# Fitting a nanobody to a sulfur carrier protein

The surface covered by this nanobody ran across several β-strands of the target, the edge of a helix and the C-terminal tail. The target was the molybdopterin synthase sulfur carrier subunit from Planctomycetota. All structures and binding outcomes here were computed, and none came from an assay.

Target sequence: MEVQVRLFAGFREGRFNRRAVEVPDGSCLGDLFEQLDLPKGRATIRMVNGRHAELDCPLAADDVVAIFPAIAGG

Starting nanobody: QVQLVESGGGLVQAGGSLRLSCAASGSISDDDIVGWYRQAPGKQRELVAAIVSEDLTIYADSVKGRFTLSRDNAKNTVYLQMNSLKPEDTAVYYCNVESDDEYWGQGTQVTVSS

In silico complex, binder last:
Amino acid sequence: MEVQVRLFAGFREGRFNRRAVEVPDGSCLGDLFEQLDLPKGRATIRMVNGRHAELDCPLAADDVVAIFPAIAGG
Amino acid sequence: QVQLVESGGGLVQAGGSLRLSCAASGSISDDDIVGWYRQAPGKQRELVAAIVSEDLTIYADSVKGRFTLSRDNAKNTVYLQMNSLKPEDTAVYYCNVESDDEYWGQGTQVTVSS
Repeated sequence: MEVQVRLFAGFREGRFNRRAVEVPDGSCLGDLFEQLDLPKGRATIRMVNGRHAELDCPLAADDVVAIFPAIAGG
Repeated sequence: QVQLVESGGGLVQAGGSLRLSCAASGSISDDDIVGWYRQAPGKQRELVAAIVSEDLTIYADSVKGRFTLSRDNAKNTVYLQMNSLKPEDTAVYYCNVESDDEYWGQGTQVTVSS
């Protein structure tokens, strides 16, 4: 299944700004983080379809995922 | 290209209030994330509040119930109402827009005396 992913600030470096990402059916947000090699710590704000989500949040096809830092440099 | 200009910072007594304004020059999309970060001396810049979507505004735990983030699309301006200020709120406050690029203001100093 595909999900729409927006990455912000330092999470873009070596990755992308915005992309449709293929994930296995039944994946959760944490599986997406592992696939993208994203940090799972307290410095990360996670949004699925405009709502705050935890790493165990199940994903569905065409979900919109936004990931940005709670602590920014710049 | 978006330019951001913060205003409204200053010196205030503990328990007081300030209202920060961030005027944007250029277009801000409804899909953009707008908000405020702050940086105290010797610390990393941390999120204070962000409007993530039409239905969701996120606040740092340390400011919940005291700060209110709002947006005036007609004036292309974002406001941070800060009530019940504490000395630990002392920092430089930065306006931020996260779109395809990230945009930052120059910062406005907020100092809360005990």

Residues are numbered sequentially along each chain, without an antibody numbering scheme. Each variant was made from, and compared with, the best design so far, called the template.

## The binding loops and the target's strands

The first variant combined Ile33→Leu in CDR1, Ile58→Tyr in CDR2 and Asp101→Glu in CDR3. It was predicted to bind better than the starting design and became the template. The starting design could not be placed reliably on the target. Now Leu33 rested against target Phe8 and Phe68, Tyr58 covered target Ile45, Met47, His52 and Phe68, and Glu101 found no lasting partner. Leucine and an aromatic ring plausibly suited this largely nonpolar patch, though no single substitution could be credited.

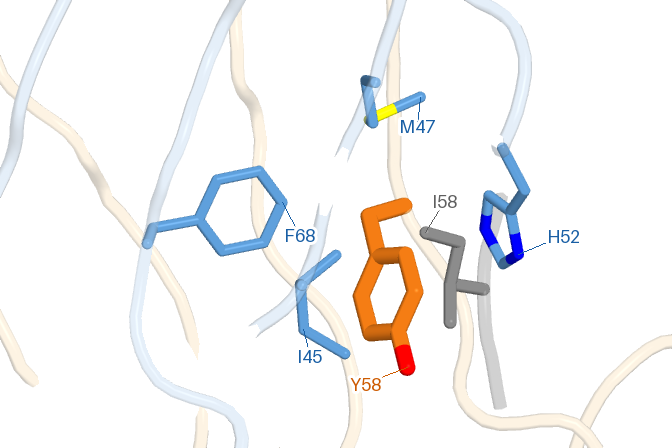
Ile58→Tyr beside target Ile45, Met47, His52 and Phe68, with the old side chain gray, the new one orange and target residues blue. Here and below, any dashes link polar atoms that lie close in one sampled model; the text follows the consensus of the predictions, so the two can differ.

Giving the binder Glu102→Thr in CDR3 improved predicted binding, and the substitution was kept. Neither side chain held a stable contact with the target, so the contacts left the gain unexplained.

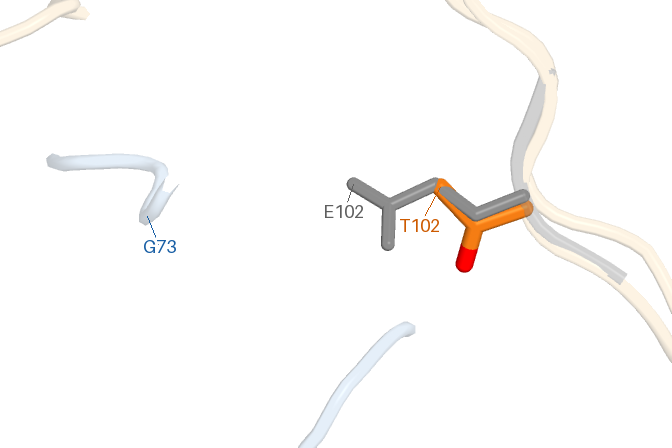
Glu102→Thr with target Gly73.

Within CDR2, Val52→Ile with Tyr58→Ser decreased the computed affinity. Ile52 kept valine's backbone hydrogen bond to target Arg6 and its contact with Phe68, adding target Met47 and Ala66. Ser58 still touched target Met47 and Phe68 and hydrogen-bonded to His52, but gave up Ile45, which binder Leu47 picked up. A small polar residue may have covered this patch poorly, although the two substitutions were not separated here.

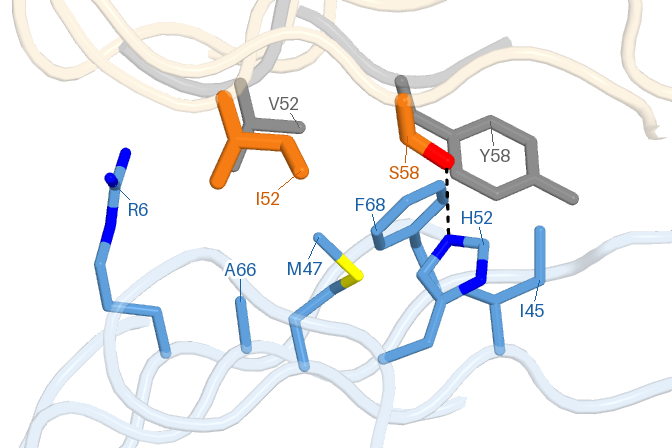
Val52→Ile and Tyr58→Ser with target Arg6, Ile45, Met47, His52, Ala66 and Phe68.

## Around the target's arginines

The Glu98→Asp variant was a better predicted binder than the template and replaced it. In CDR3, Glu98 had only leaned on target Ala9. Asp98 lay against target Phe8 and Ala9, hydrogen-bonded to the Ala9 backbone and formed a salt bridge with Arg12. The backbone of binder Asp100 also gained a bond to that arginine. Since the charge was unchanged, the shorter side chain probably positioned the carboxylate better.

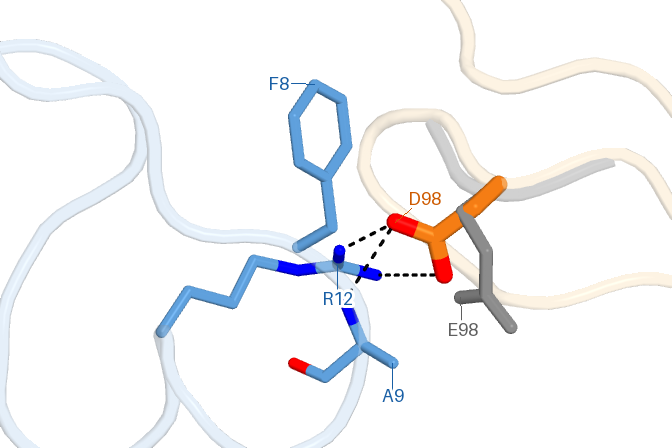
Glu98→Asp with target Phe8, Ala9 and Arg12.

When the binder took on Ser53→His, Glu54→Arg and Thr57→Ile, modelled binding stayed about the same, and the template stood. These CDR2 positions were peripheral. Residue 53 grazed target Arg6 before and after, residue 54 stayed unengaged, and Ile57 gained only a faint touch on target Met47.

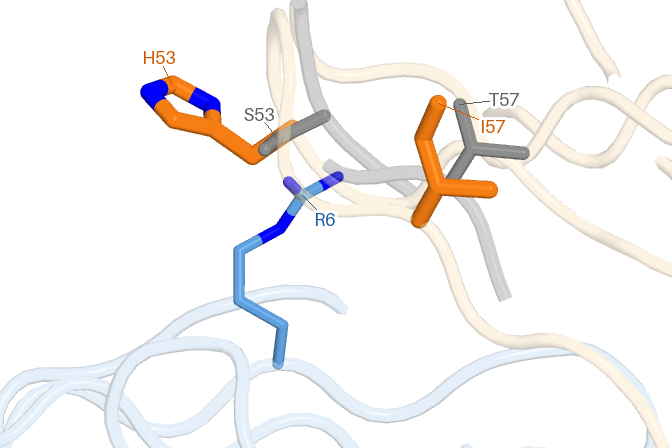
Ser53→His and Thr57→Ile with target Arg6.

In CDR3, Ser99→Thr left the expected affinity essentially unaltered and was not retained. Both residues bonded to target Arg12 through their backbone, an interaction that an extra side-chain methyl need not disturb.

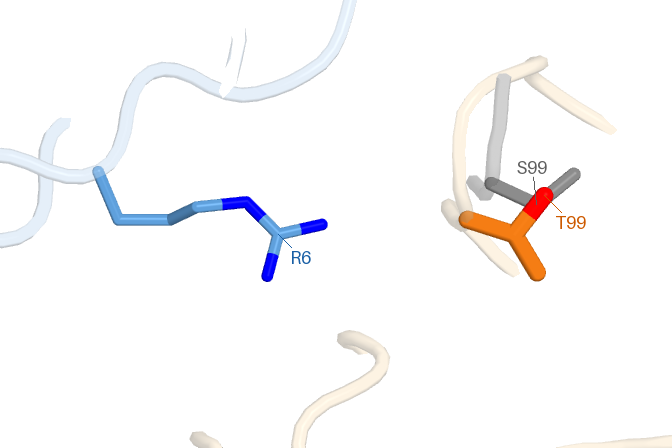
Ser99→Thr with target Arg6.

The variant carrying Asp31→Ala, Tyr59→Thr and Glu101→Gln was predicted to bind worse than the template. In CDR1, Asp31 had made a backbone hydrogen bond to target Arg6 and a salt bridge with Arg18, and alanine made neither. Position 59 remained out of contact, while 101 lost a glancing touch on target Arg12. Binder Asp32 took up contacts with target Phe8, Arg12 and Arg18, but Asp98 no longer packed against target Ala9, and Asp100 lost its bonds to target Arg12 and Asn17. Removing acids near a basic surface was a plausible cause, though not an isolated one.

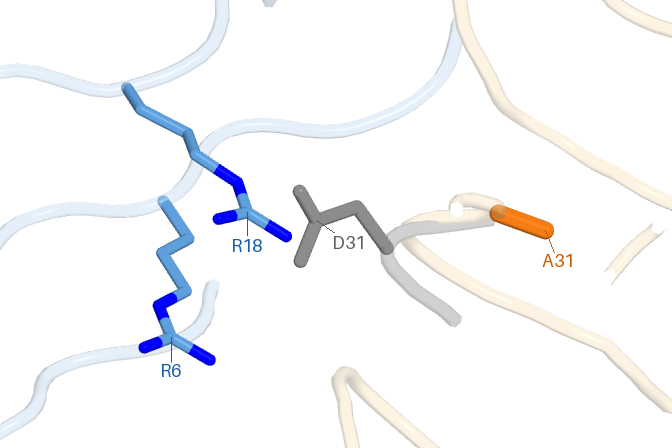
Asp31→Ala with target Arg6 and Arg18.

Introducing Glu54→Arg alone brought no appreciable change in predicted binding, so the template stayed. Neither residue engaged the target, which probably explained why even a charge reversal was tolerated.

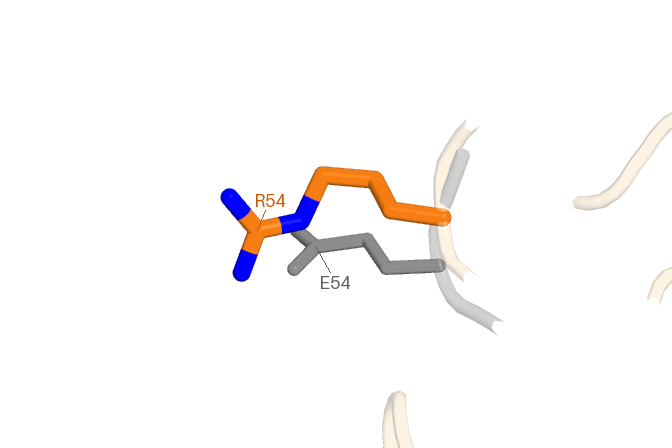
Glu54→Arg, with no target residue near enough to be drawn.

Ser53→His by itself hardly altered the computed affinity and was not adopted. Serine had only brushed target Arg6, and histidine made no consistent contact, so there was apparently little to lose.

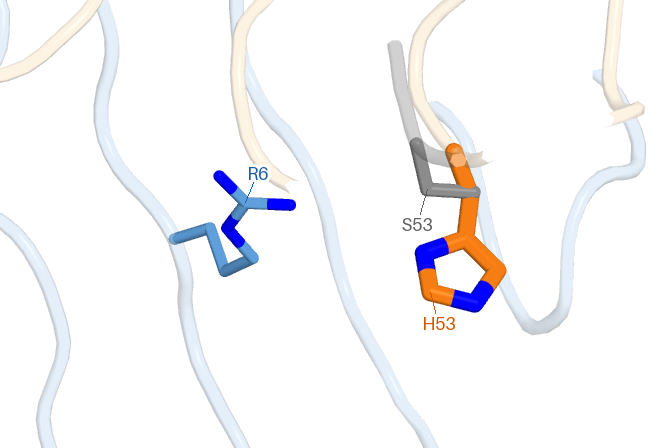
Ser53→His with target Arg6.

## Target Phe8, Phe68 and their neighbours

The variant with Leu33→Val and Ser99→Asn was a worse predicted binder than the template. Leu33 had spanned target Phe8 and Phe68, whereas the shorter valine reached only Phe8. Asn99 preserved the backbone bond to target Arg12. The lost packing seemed the likelier cause, although a cost from asparagine could not be excluded.

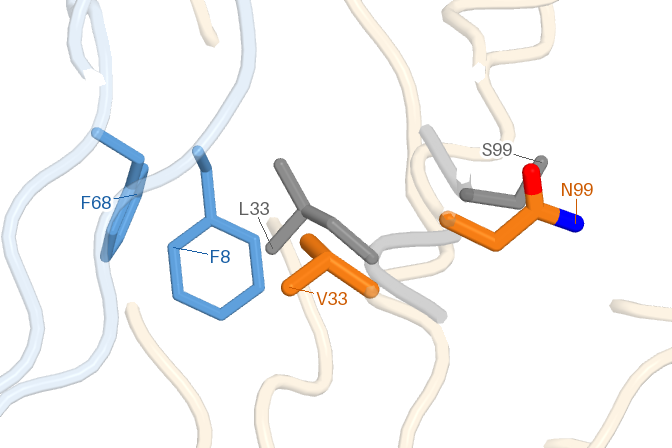
Leu33→Val and Ser99→Asn with target Phe8 and Phe68.

Giving the binder Asp98→Trp resulted in a loss of modelled binding. Tryptophan lay against target Ala9, Pro69 and Ala72, but gave up the Phe8 contact, the bond to the Ala9 backbone and the Arg12 salt bridge. Binder Asp100 also lost its backbone bond to target Arg12. New nonpolar contact apparently could not replace this polar network.

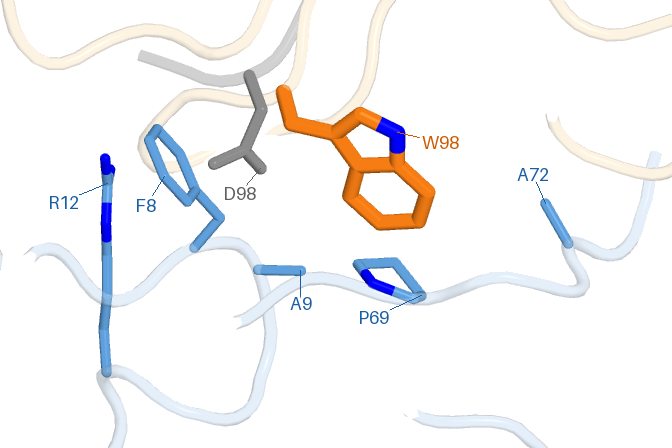
Asp98→Trp with target Phe8, Ala9, Arg12, Pro69 and Ala72.

Together, Tyr58→Lys, Tyr59→Phe and Asp98→Gln greatly decreased the predicted affinity. No reliable binding arrangement emerged, so the new contacts could not be read. Tyr59 had had no regular partner, but Tyr58 had covered the nonpolar patch and Asp98 had paired with target Arg12. Disturbing both sites at once may have accounted for the size of the loss.

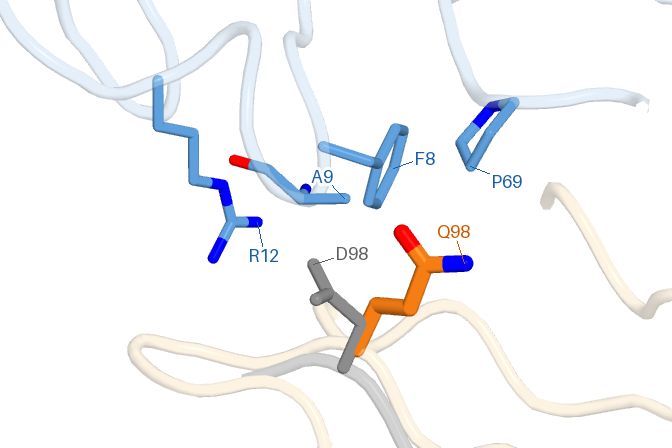
Asp98→Gln with target Phe8, Ala9, Arg12 and Pro69.

The variant pairing Leu56→Phe with Asp98→Gln was computed to bind worse than the template. In CDR2, Phe56 kept leucine's contact with target Gly50 and added Val64. Gln98 still packed against and bonded to target Ala9 but lost Phe8 and the Arg12 salt bridge, and the backbone bond from binder Asp100 to that arginine disappeared again. This fitted a need for a short acid at 98, without ruling out an effect of Phe56.

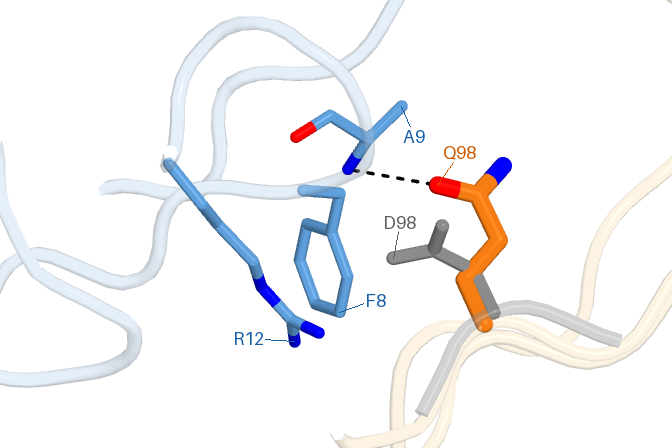
Asp98→Gln with target Phe8, Ala9 and Arg12.

When the binder took on Tyr58→Phe, predicted binding was about unchanged, and tyrosine stayed in the template. Phenylalanine covered the same target Ile45, Met47 and Phe68 and also met His52. The ring therefore seemed to matter more than its hydroxyl.

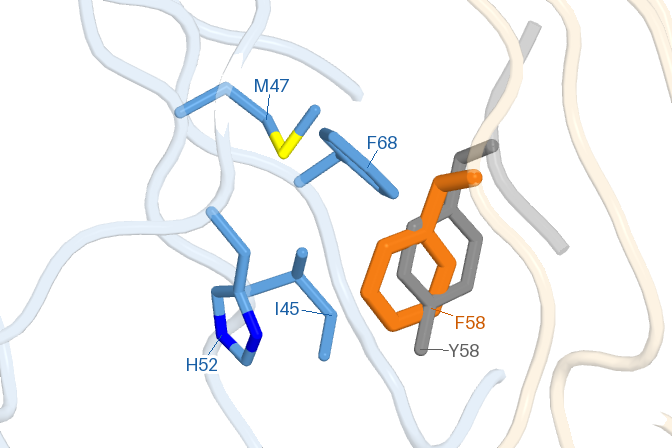
Tyr58→Phe with target Ile45, Met47, His52 and Phe68.

Combining Tyr58→Lys, Asp98→Leu and Thr102→Ser sharply decreased the expected affinity. Lys58 kept tyrosine's packing partners but brought a charge to a nonpolar patch. Leu98 touched target Phe8 and Pro69 with none of aspartate's polar bonds, and residue 102, which had grazed target Ala9 and Arg12, now grazed only Ala9. Binder Leu47 shifted from target Phe68 to Ile45. Target Arg12 gained a backbone bond from binder Asp31, and a salt bridge replaced its backbone bond from binder Asp100. These rearrangements apparently failed to compensate, and the loss could not be assigned to one substitution.

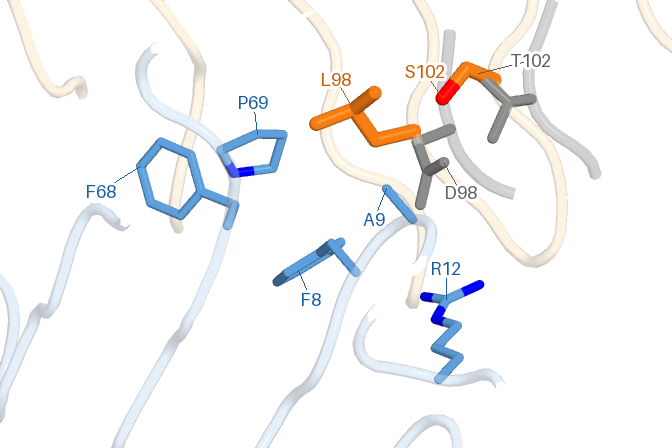
Asp98→Leu and Thr102→Ser with target Phe8, Ala9, Arg12, Phe68 and Pro69.

## The CDR2 and CDR3 flanks

The variant with Val52→Ile alone was predicted to bind about as well as the template, which was retained. Both residues made the backbone bond to target Arg6 and touched Phe68, while isoleucine exchanged target Phe8 for Met47. This tolerance suggested that Tyr58→Ser had been the costly half of the earlier pair.

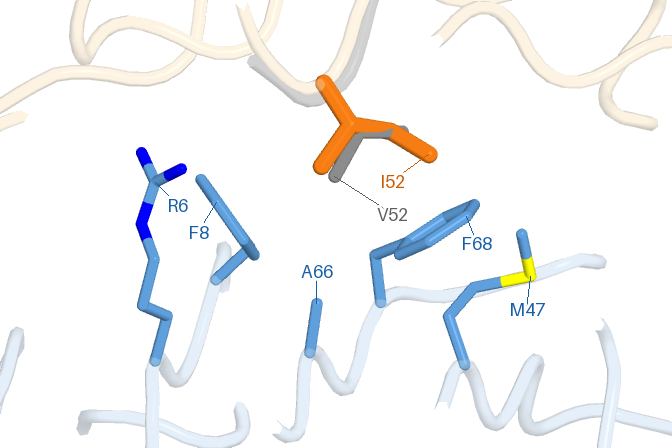
Val52→Ile with target Arg6, Phe8, Met47, Ala66 and Phe68.

Giving the binder Leu56→Gly and Asp100→Gly produced a large improvement in predicted binding, and both were kept. Leu56 had rested on target Gly50, whereas Gly56 merely skimmed target Met47 and Gly50. Gly100 retained the backbone bond to target Arg12 but lost aspartate's bond to Asn17. Binder Ala50 gained contact with target Phe68, while Asp98 lost its packing on target Ala9 and Ser99 its bond to target Arg12. The contacts did not explain so large a gain. Glycine permits unusual backbone angles and may have let either loop settle more comfortably.

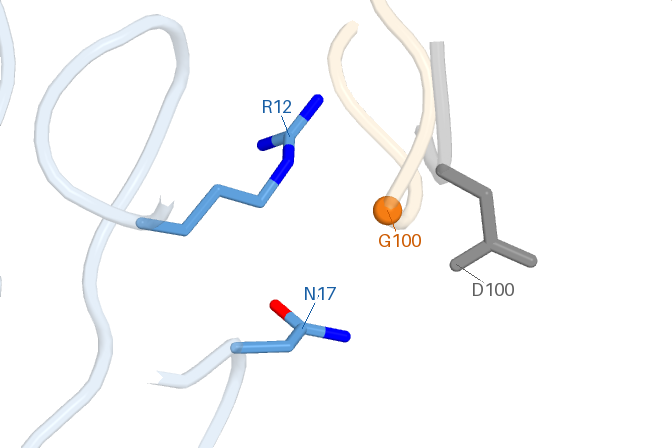
Asp100→Gly with target Arg12 and Asn17.

## The interface as a whole

That variant was the best overall, with a confidently modelled interface and far better predicted binding than the start. It carried Ile33→Leu, Leu56→Gly, Ile58→Tyr, Glu98→Asp, Asp100→Gly, Asp101→Glu and Glu102→Thr.

Final nanobody: QVQLVESGGGLVQAGGSLRLSCAASGSISDDDLVGWYRQAPGKQRELVAAIVSEDGTYYADSVKGRFTLSRDNAKNTVYLQMNSLKPEDTAVYYCNVDSGETYWGQGTQVTVSS

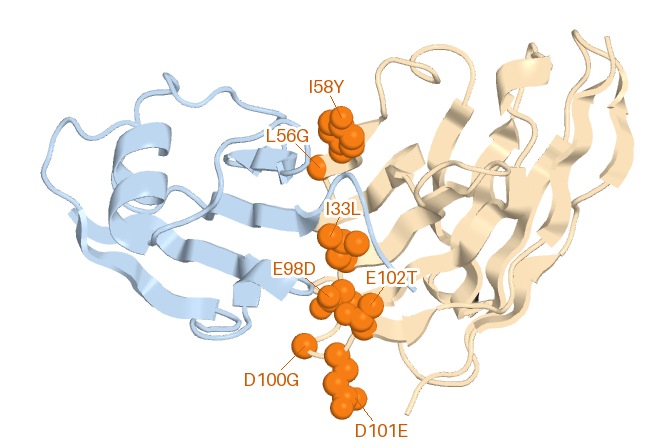
The final complex, with the target pale blue, the binder pale orange and side chains that differ from the start as orange spheres.

Over the target's strands, the predictions favored nonpolar cover: binder Leu33 across target Phe8 and Phe68, valine or isoleucine at 52, and an aromatic ring at 58 over target Ile45 and Met47. The target's tail, from Pro69 to Ala72, was held by binder framework residues Tyr37, Gln44, Arg45, Leu47 and Trp104, which were never varied.

At the arginines, the predictions favored short acids, most clearly binder Asp98 against target Arg12 and more tentatively Asp31 against target Arg18. Threonine was preferred to glutamate at binder position 102 and hydrogen-bonded to target Arg12 in the final design. Glycines at 56 and 100 were favored as a pair, while the substitutions tried at 53, 54 and 57 mattered little. The changes to avoid were longer or uncharged residues at 98 and, on the evidence of combined substitutions, serine or lysine at 58, valine at 33 and alanine at 31.